# Mutations at the interface of a minibinder and a sorbose phosphotransferase subunit

A phenylalanine on a surface helix, with hydrophobic neighbours and charged residues to either side, marked the site on the target, the sorbose-specific phosphotransferase enzyme IIB component from Bacillota. Nothing was measured: all structures and binding effects were computed.

Target sequence: MGKVSLARIDERLIHGQVMTNLSKKSGANSIFIVDDVVAKDAFMTSIFKSAGSRTGLKVKILTLSDAIREWNENKFEDNSCILLTRTIKTMYELVKGGCVIEELNLGGIAKKPGTTSIINSVAITADECAMLVELRDIYGVKNIYFQSIPSNKAVDLKSAEKKF

Starting binder, 78 residues: GEEELRRAVDRAYEAFRRAWLEQGYPREPIDPERVREAYRAAIEAFDDGWTLEQLVKLGFDAYRAYAEEYERRAREAQ

Co-folded model of the target and the binder:
Amino acid sequence: MGKVSLARIDERLIHGQVMTNLSKKSGANSIFIVDDVVAKDAFMTSIFKSAGSRTGLKVKILTLSDAIREWNENKFEDNSCILLTRTIKTMYELVKGGCVIEELNLGGIAKKPGTTSIINSVAITADECAMLVELRDIYGVKNIYFQSIPSNKAVDLKSAEKKF
Amino acid sequence: GEEELRRAVDRAYEAFRRAWLEQGYPREPIDPERVREAYRAAIEAFDDGWTLEQLVKLGFDAYRAYAEEYERRAREAQ
């Protein structure tokens, strides 16, 4: 059976060098992207799979509903994966749907009206912060942290909460 | 920023379109806006350092995969 070695939220999904570094630290052998827009378009799916081969890791692209189903049916088979979504909401729904995640990294969410910056690369809303708190407190995601690349100092969720 | 991304997408699409036509196809790729959106997503999601040759190859590989999926679905719909 497989596992989620690292869950990461990044609006840009894959950064090749960052993904290589994260996979080495996490021991992951694959990248699972959960994004309905990409997954529902065979052409976009093909572009992402082909482009993702540059990382040297197997790349799988799923809708949210397929990801929840495949996790609950077989725990992503024998894959030890980095699980990527563009948004906090998608990751939140994955975990509510049964996906087991111990570690969640927020790597990139661009500043928008109504967001509060946590680190240079990540700005979130109060509602999004509440989703992360629920993931930690209700769904057992033990380590939620903000870090764009592994060499940077991480900011934990407890510190981020103080800004709200 | 956004303008740099748009220019990168335009360059990728134009290189792909030119190569597509050079291979003897009589018209534009099936859905130019979808191809542009896909390039935008790929460029935005992946590292800098794409060469135009890599992007053109990416487009043809993806188009082949799309065409195979389209034909598979057509057979199943019979």

Binder helices 2 and 3 lay against target F43, I47 and F48, and their connecting loop reached target I14, H15 and R54. Each trial mutated the best binder so far, called the reference.

## Trial 1: A42→R/A45→Y

In helix 2, binder A42 grazed target I47 and F48, and binder A45 rested on F48. What followed from the mutations was a predicted impairment of binding, and the reference stayed. The variant could not be placed reliably; either larger side chain may have crowded the interface.

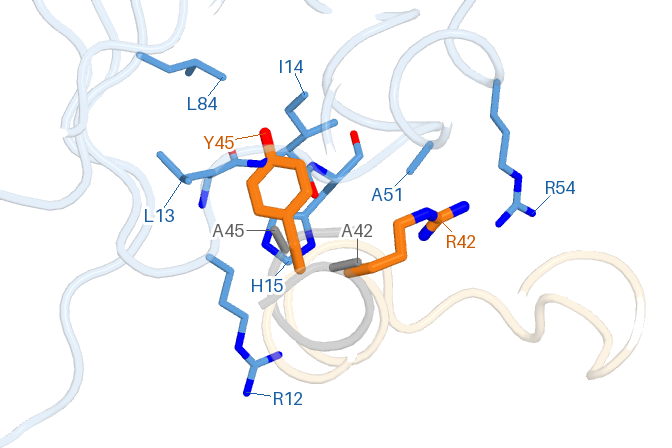
A42→R/A45→Y laid onto the earlier pose, with old side chains gray, new ones orange and target residues, including I14, H15 and R54, blue. Here and below, any dashes link polar atoms that lie close in one sampled model; the text goes by what most predictions agree on, which may be fewer bonds.

## Trial 2: A41→I/Q54→E

Binder A41 in helix 2 contacted target F48, while Q54 in helix 3 just reached target R54. Carrying both mutations, the modelled complex appeared more stable, and this design became the reference. I41 spanned target M44 and F48, and E54 formed a salt bridge with R54. Fuller hydrophobic packing, charge pairing or both probably helped.

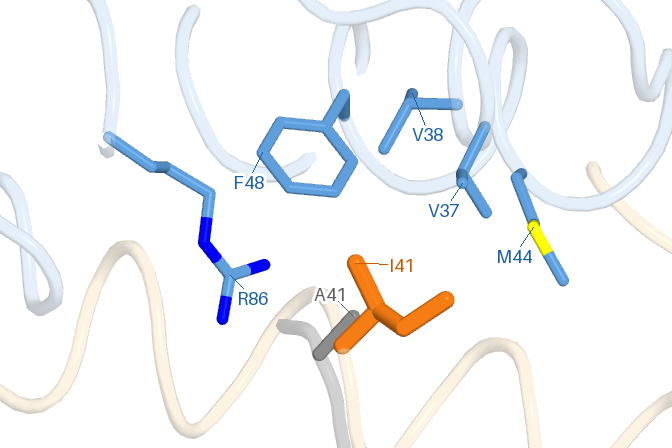
A41→I with target residues including M44 and F48.

## Trial 3: E54→M/A65→P

In helix 3, binder E54 held that salt bridge, and A65 brushed target A42, F43 and S46. The mutant's predicted binding was diminished, and it was set aside. No dependable pose emerged. Methionine lacks the charge and proline disrupts helices, so either could have been responsible.

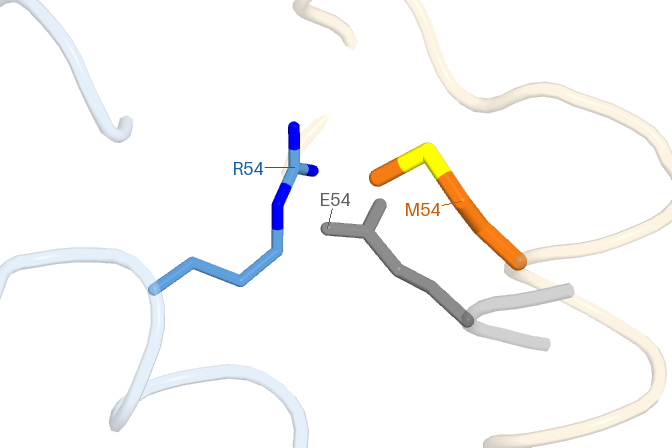
E54→M beside target R54.

## Trial 4: A38→G/E44→R

In helix 2, binder A38 sat against target F43 and I47, and E44 skimmed target R12. The computed result was enhanced binding, and both mutations were kept. G38 only lightly touched target F43, M44 and I47, while R44 lay near the like-charged R12. These contacts did not explain the gain.

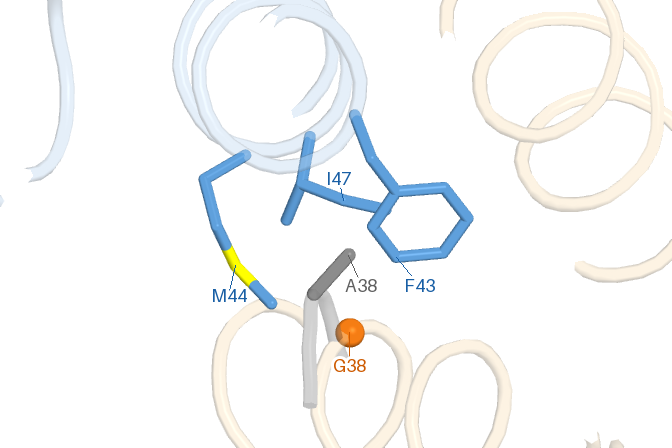
A38→G with target F43, M44 and I47.

## Trial 5: A62→R

Binder A62 in helix 3 nestled against target F43 and I47. With arginine there, the modelled complex appeared far less stable, and the reference stood. Its arrangement was uncertain, but a long, charged side chain probably could not fit this close hydrophobic contact.

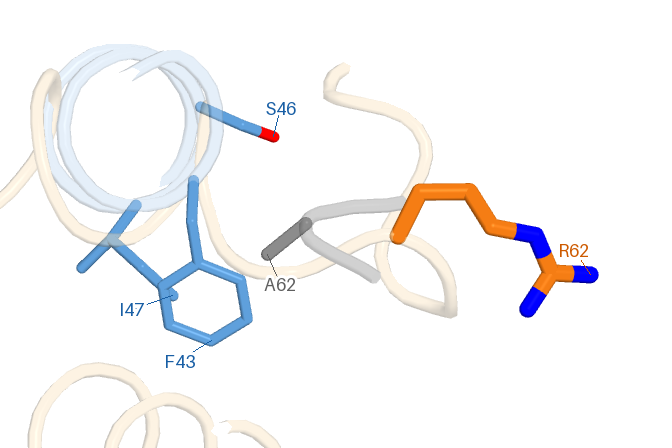
A62→R laid onto the earlier pose, with target F43, S46 and I47.

## Trial 6: D48→E

Binder loop residue D48 made marginal contact with target R54. Predicted binding diminished in the mutant, so aspartate stayed. E48 grazed target Q17 and R54. Binder F46 traded target G16 and R54 for I14, binder L58 gained target A51, and binder I41 lost target I47. The extra methylene may have shifted the interface unfavorably.

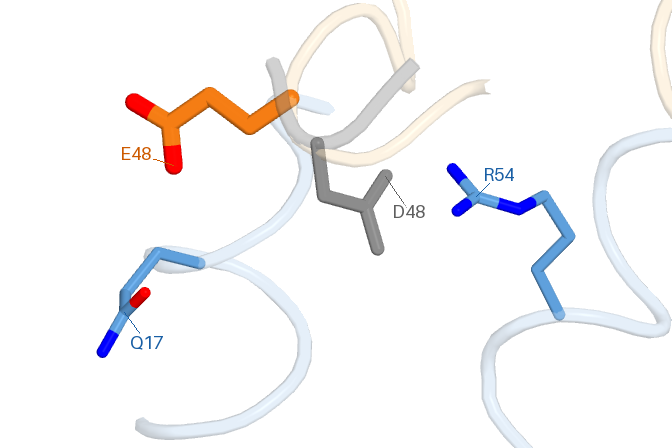
D48→E with target Q17 and R54.

## Trial 7: E69→L

Binder E69 in helix 3 leaned on target A42. A large predicted impairment followed the mutation, which was discarded. L69 had no lasting target contact, although binder F46 gained target I14 and binder D61 gained a backbone hydrogen bond to target S46. This position seemed to suit a flexible polar side chain better than a branched hydrophobic one.

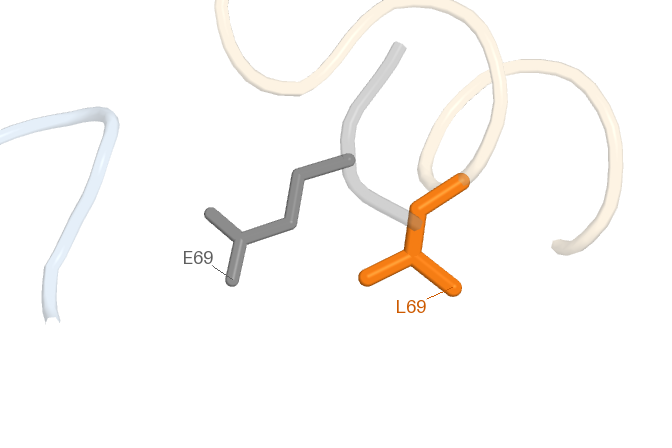
E69→L, with the old binder laid onto the new pose and no target residue near enough to draw.

## Trial 8: L58→P

Binder L58 in helix 3 lay against target I47 and S50. Carrying proline, the computed complex appeared much less stable, and leucine remained. No trustworthy pose was found. Proline probably both removed packing and distorted the helix.

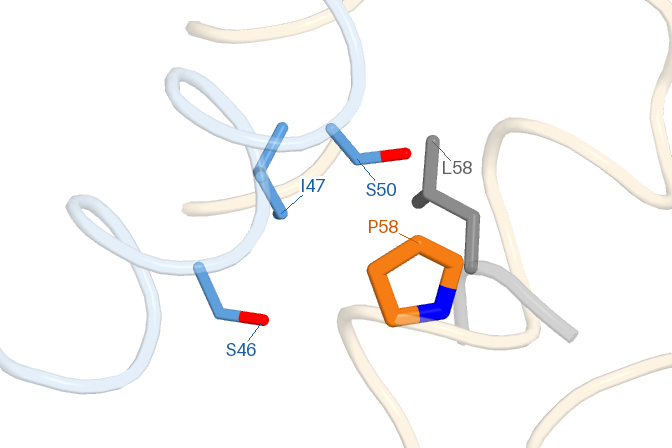
L58→P with target S46, I47 and S50.

## Trial 9: L58→K

The same binder leucine, contacting target I47 and S50, became lysine. The mutant's predicted binding was greatly diminished, and it was dropped. Its placement was again uncertain. Because lysine suits helices, the two substitutions together suggested that leucine's hydrophobic packing itself mattered.

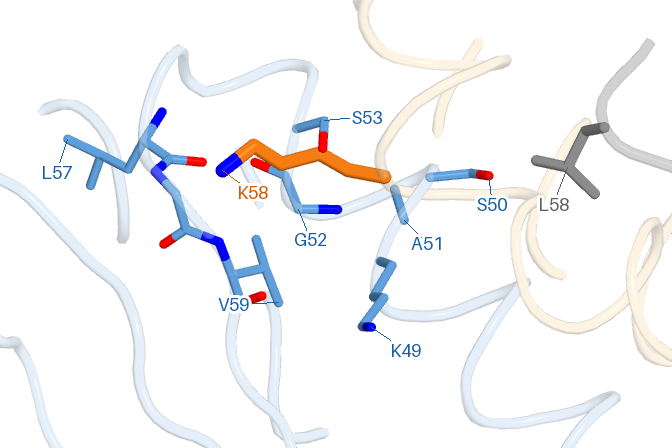
L58→K laid onto the earlier pose, with target residues including K49, S50 and A51.

## Trial 10: A42→T/W50→F

Binder A42 lightly touched target I47, and loop residue W50 covered target A51 and R54. The computed effect was a severe impairment of binding, leaving the reference unchanged. New contacts could not be assigned reliably. Threonine's branching may have strained helix 2, or the smaller ring may have covered too little surface.

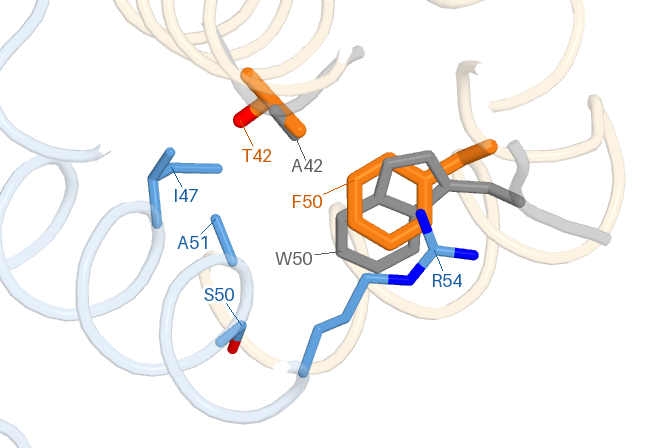
A42→T/W50→F with target I47, S50, A51 and R54.

## Trial 11: E69→Q

Binder E69 still rested on target A42. With glutamine, the modelled complex appeared more stable, and this design became the reference. Q69 kept that packing and added hydrogen bonds to the backbone of target K40 and A42. The likely advantage was its amide, which can donate hydrogen bonds where glutamate and leucine side chains cannot.

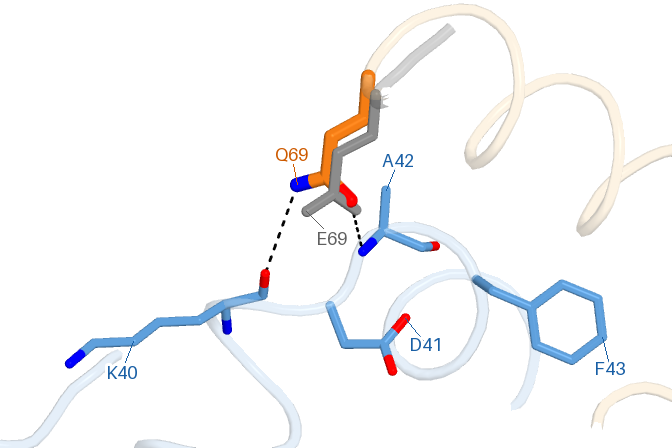
E69→Q with target K40, D41, A42 and F43.

## Trial 12: I30→Y/D61→N

Binder loop residue I30 contacted target F43, and D61 in helix 3 skimmed target S46. Predicted binding fell sharply in the mutant, which was not kept. Y30 found no steady partner, while N61 still skimmed S46. Binder E37 and A45 lost their packing against target M44 and I14, respectively. Losing the F43 contact was a plausible cause, though neither mutation was tried alone.

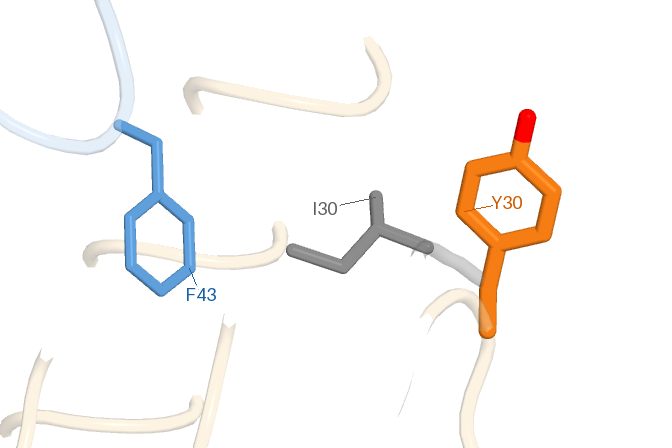
I30→Y with target F43.

## Trial 13: Q69→Y/R73→W

In helix 3, binder Q69 hydrogen-bonded to the backbone of target K40 and A42, and binder R73 to that of K40. A large impairment of binding was predicted, and the reference held. Y69 retained only packing against target A42, and W73 made no persistent contact. Aromatic bulk apparently could not replace the hydrogen bonds.

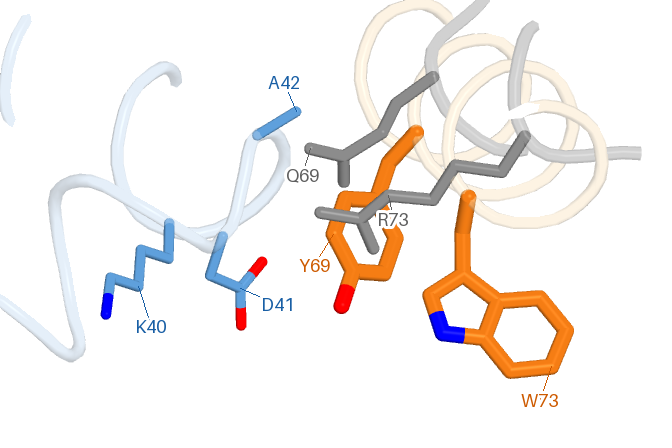
Q69→Y/R73→W with target K40, D41 and A42.

## Trial 14: V35→A/A62→R

Binder V35 in helix 2 touched target F43; binder A62 met F43 and I47 and made a backbone hydrogen bond to target S46. Carrying both mutations, the modelled complex appeared far less stable, and neither was kept. The pose was unresolved. A62→R had been very costly alone, and shrinking V35 evidently did not rescue it.

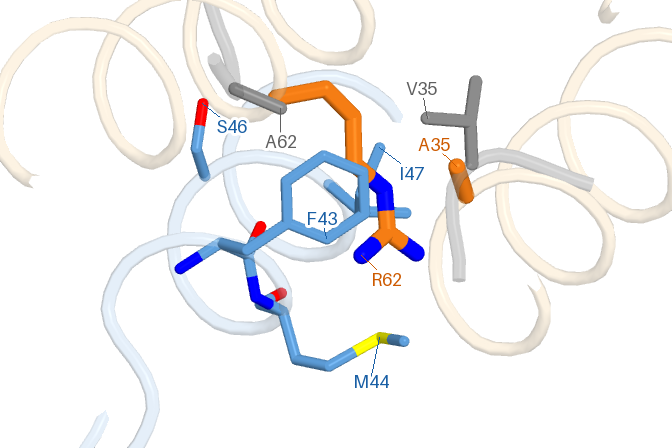
V35→A/A62→R laid onto the earlier pose, with target F43, M44, S46 and I47.

## Trial 15: F46→T/G49→P

In the binder loop, F46 lay against target G16, R54 and T55, and G49 made a backbone hydrogen bond to R54. The mutant's predicted binding was enhanced, making it the reference. T46 only brushed G16 and R54, and P49 preserved the hydrogen bond. Binder R44 gained a backbone-to-backbone hydrogen bond with target G16, and binder D48 a salt bridge with R54, although binder A62 lost its bond to target S46. A less bulky, stiffer loop may have favored the new polar contacts.

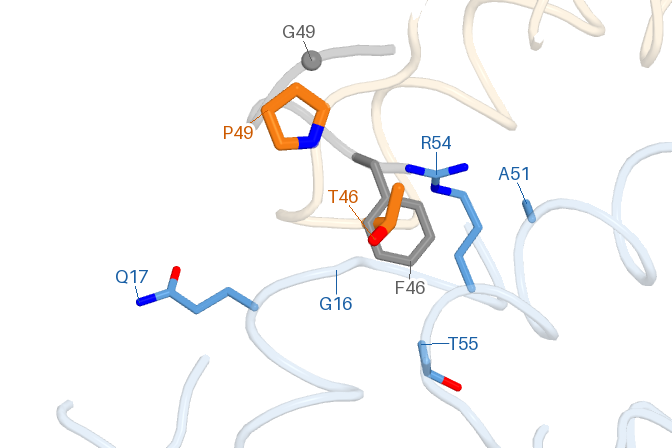
F46→T/G49→P with target G16, Q17, A51, R54 and T55.

## Trial 16: E37→W/F60→M

Binder E37 in helix 2 rested on target M44, while F60 in helix 3 had no consistent target contact. The computed mutant complex appeared less stable, so the reference stayed. W37 reached target M44 and F48, and M60 remained uninvolved. The contacts did not explain the loss.

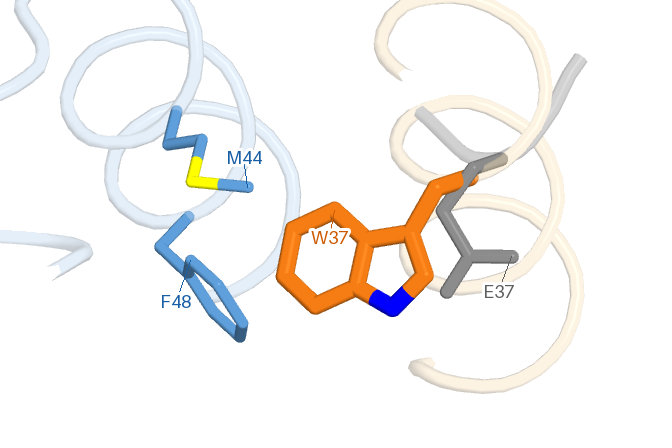
E37→W with target M44 and F48.

## Final design and the preferences of the site

The best design came from trial 15 and carried A38→G/A41→I/E44→R/F46→T/G49→P/Q54→E/E69→Q. It was predicted to bind far better than the start, with a confidently modelled interface.

Final sequence: GEEELRRAVDRAYEAFRRAWLEQGYPREPIDPERVREGYRIAIRATDDPWTLEELVKLGFDAYRAYAEQYERRAREAQ

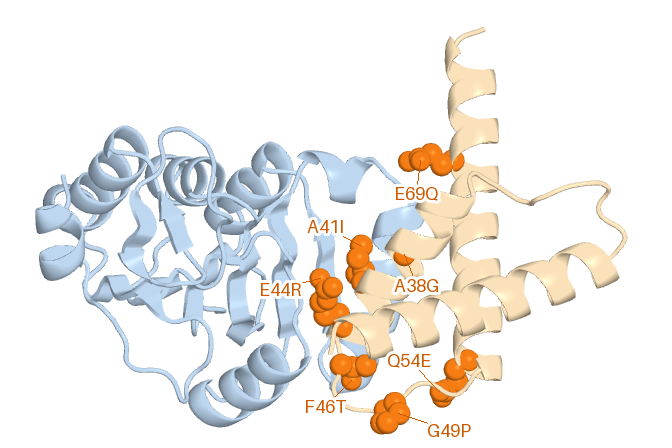
The final complex, with the target pale blue, the binder pale orange and side chains differing from the start as orange spheres.

The predictions favored a hydrophobic centre: binder I30, V35 and Y66 around target F43, binder I41 and L58 on target I47, and a small alanine at binder position 62 against both. Polar partners flanked it. At one end, binder R34 paired with target D41, while binder Q69 and R73 hydrogen-bonded to the target backbone around K40. At the other, acidic binder D48 and E54 and aromatic W50 surrounded target R54, alongside T46 and P49 in the binder loop.

The predictions disfavored arginine at binder position 62, proline or lysine at 58, leucine at 69 and a longer acid at 48. Paired mutations also argued, less specifically, against enlarging binder A42 and A45 or placing aromatic rings at binder positions 30, 69 and 73.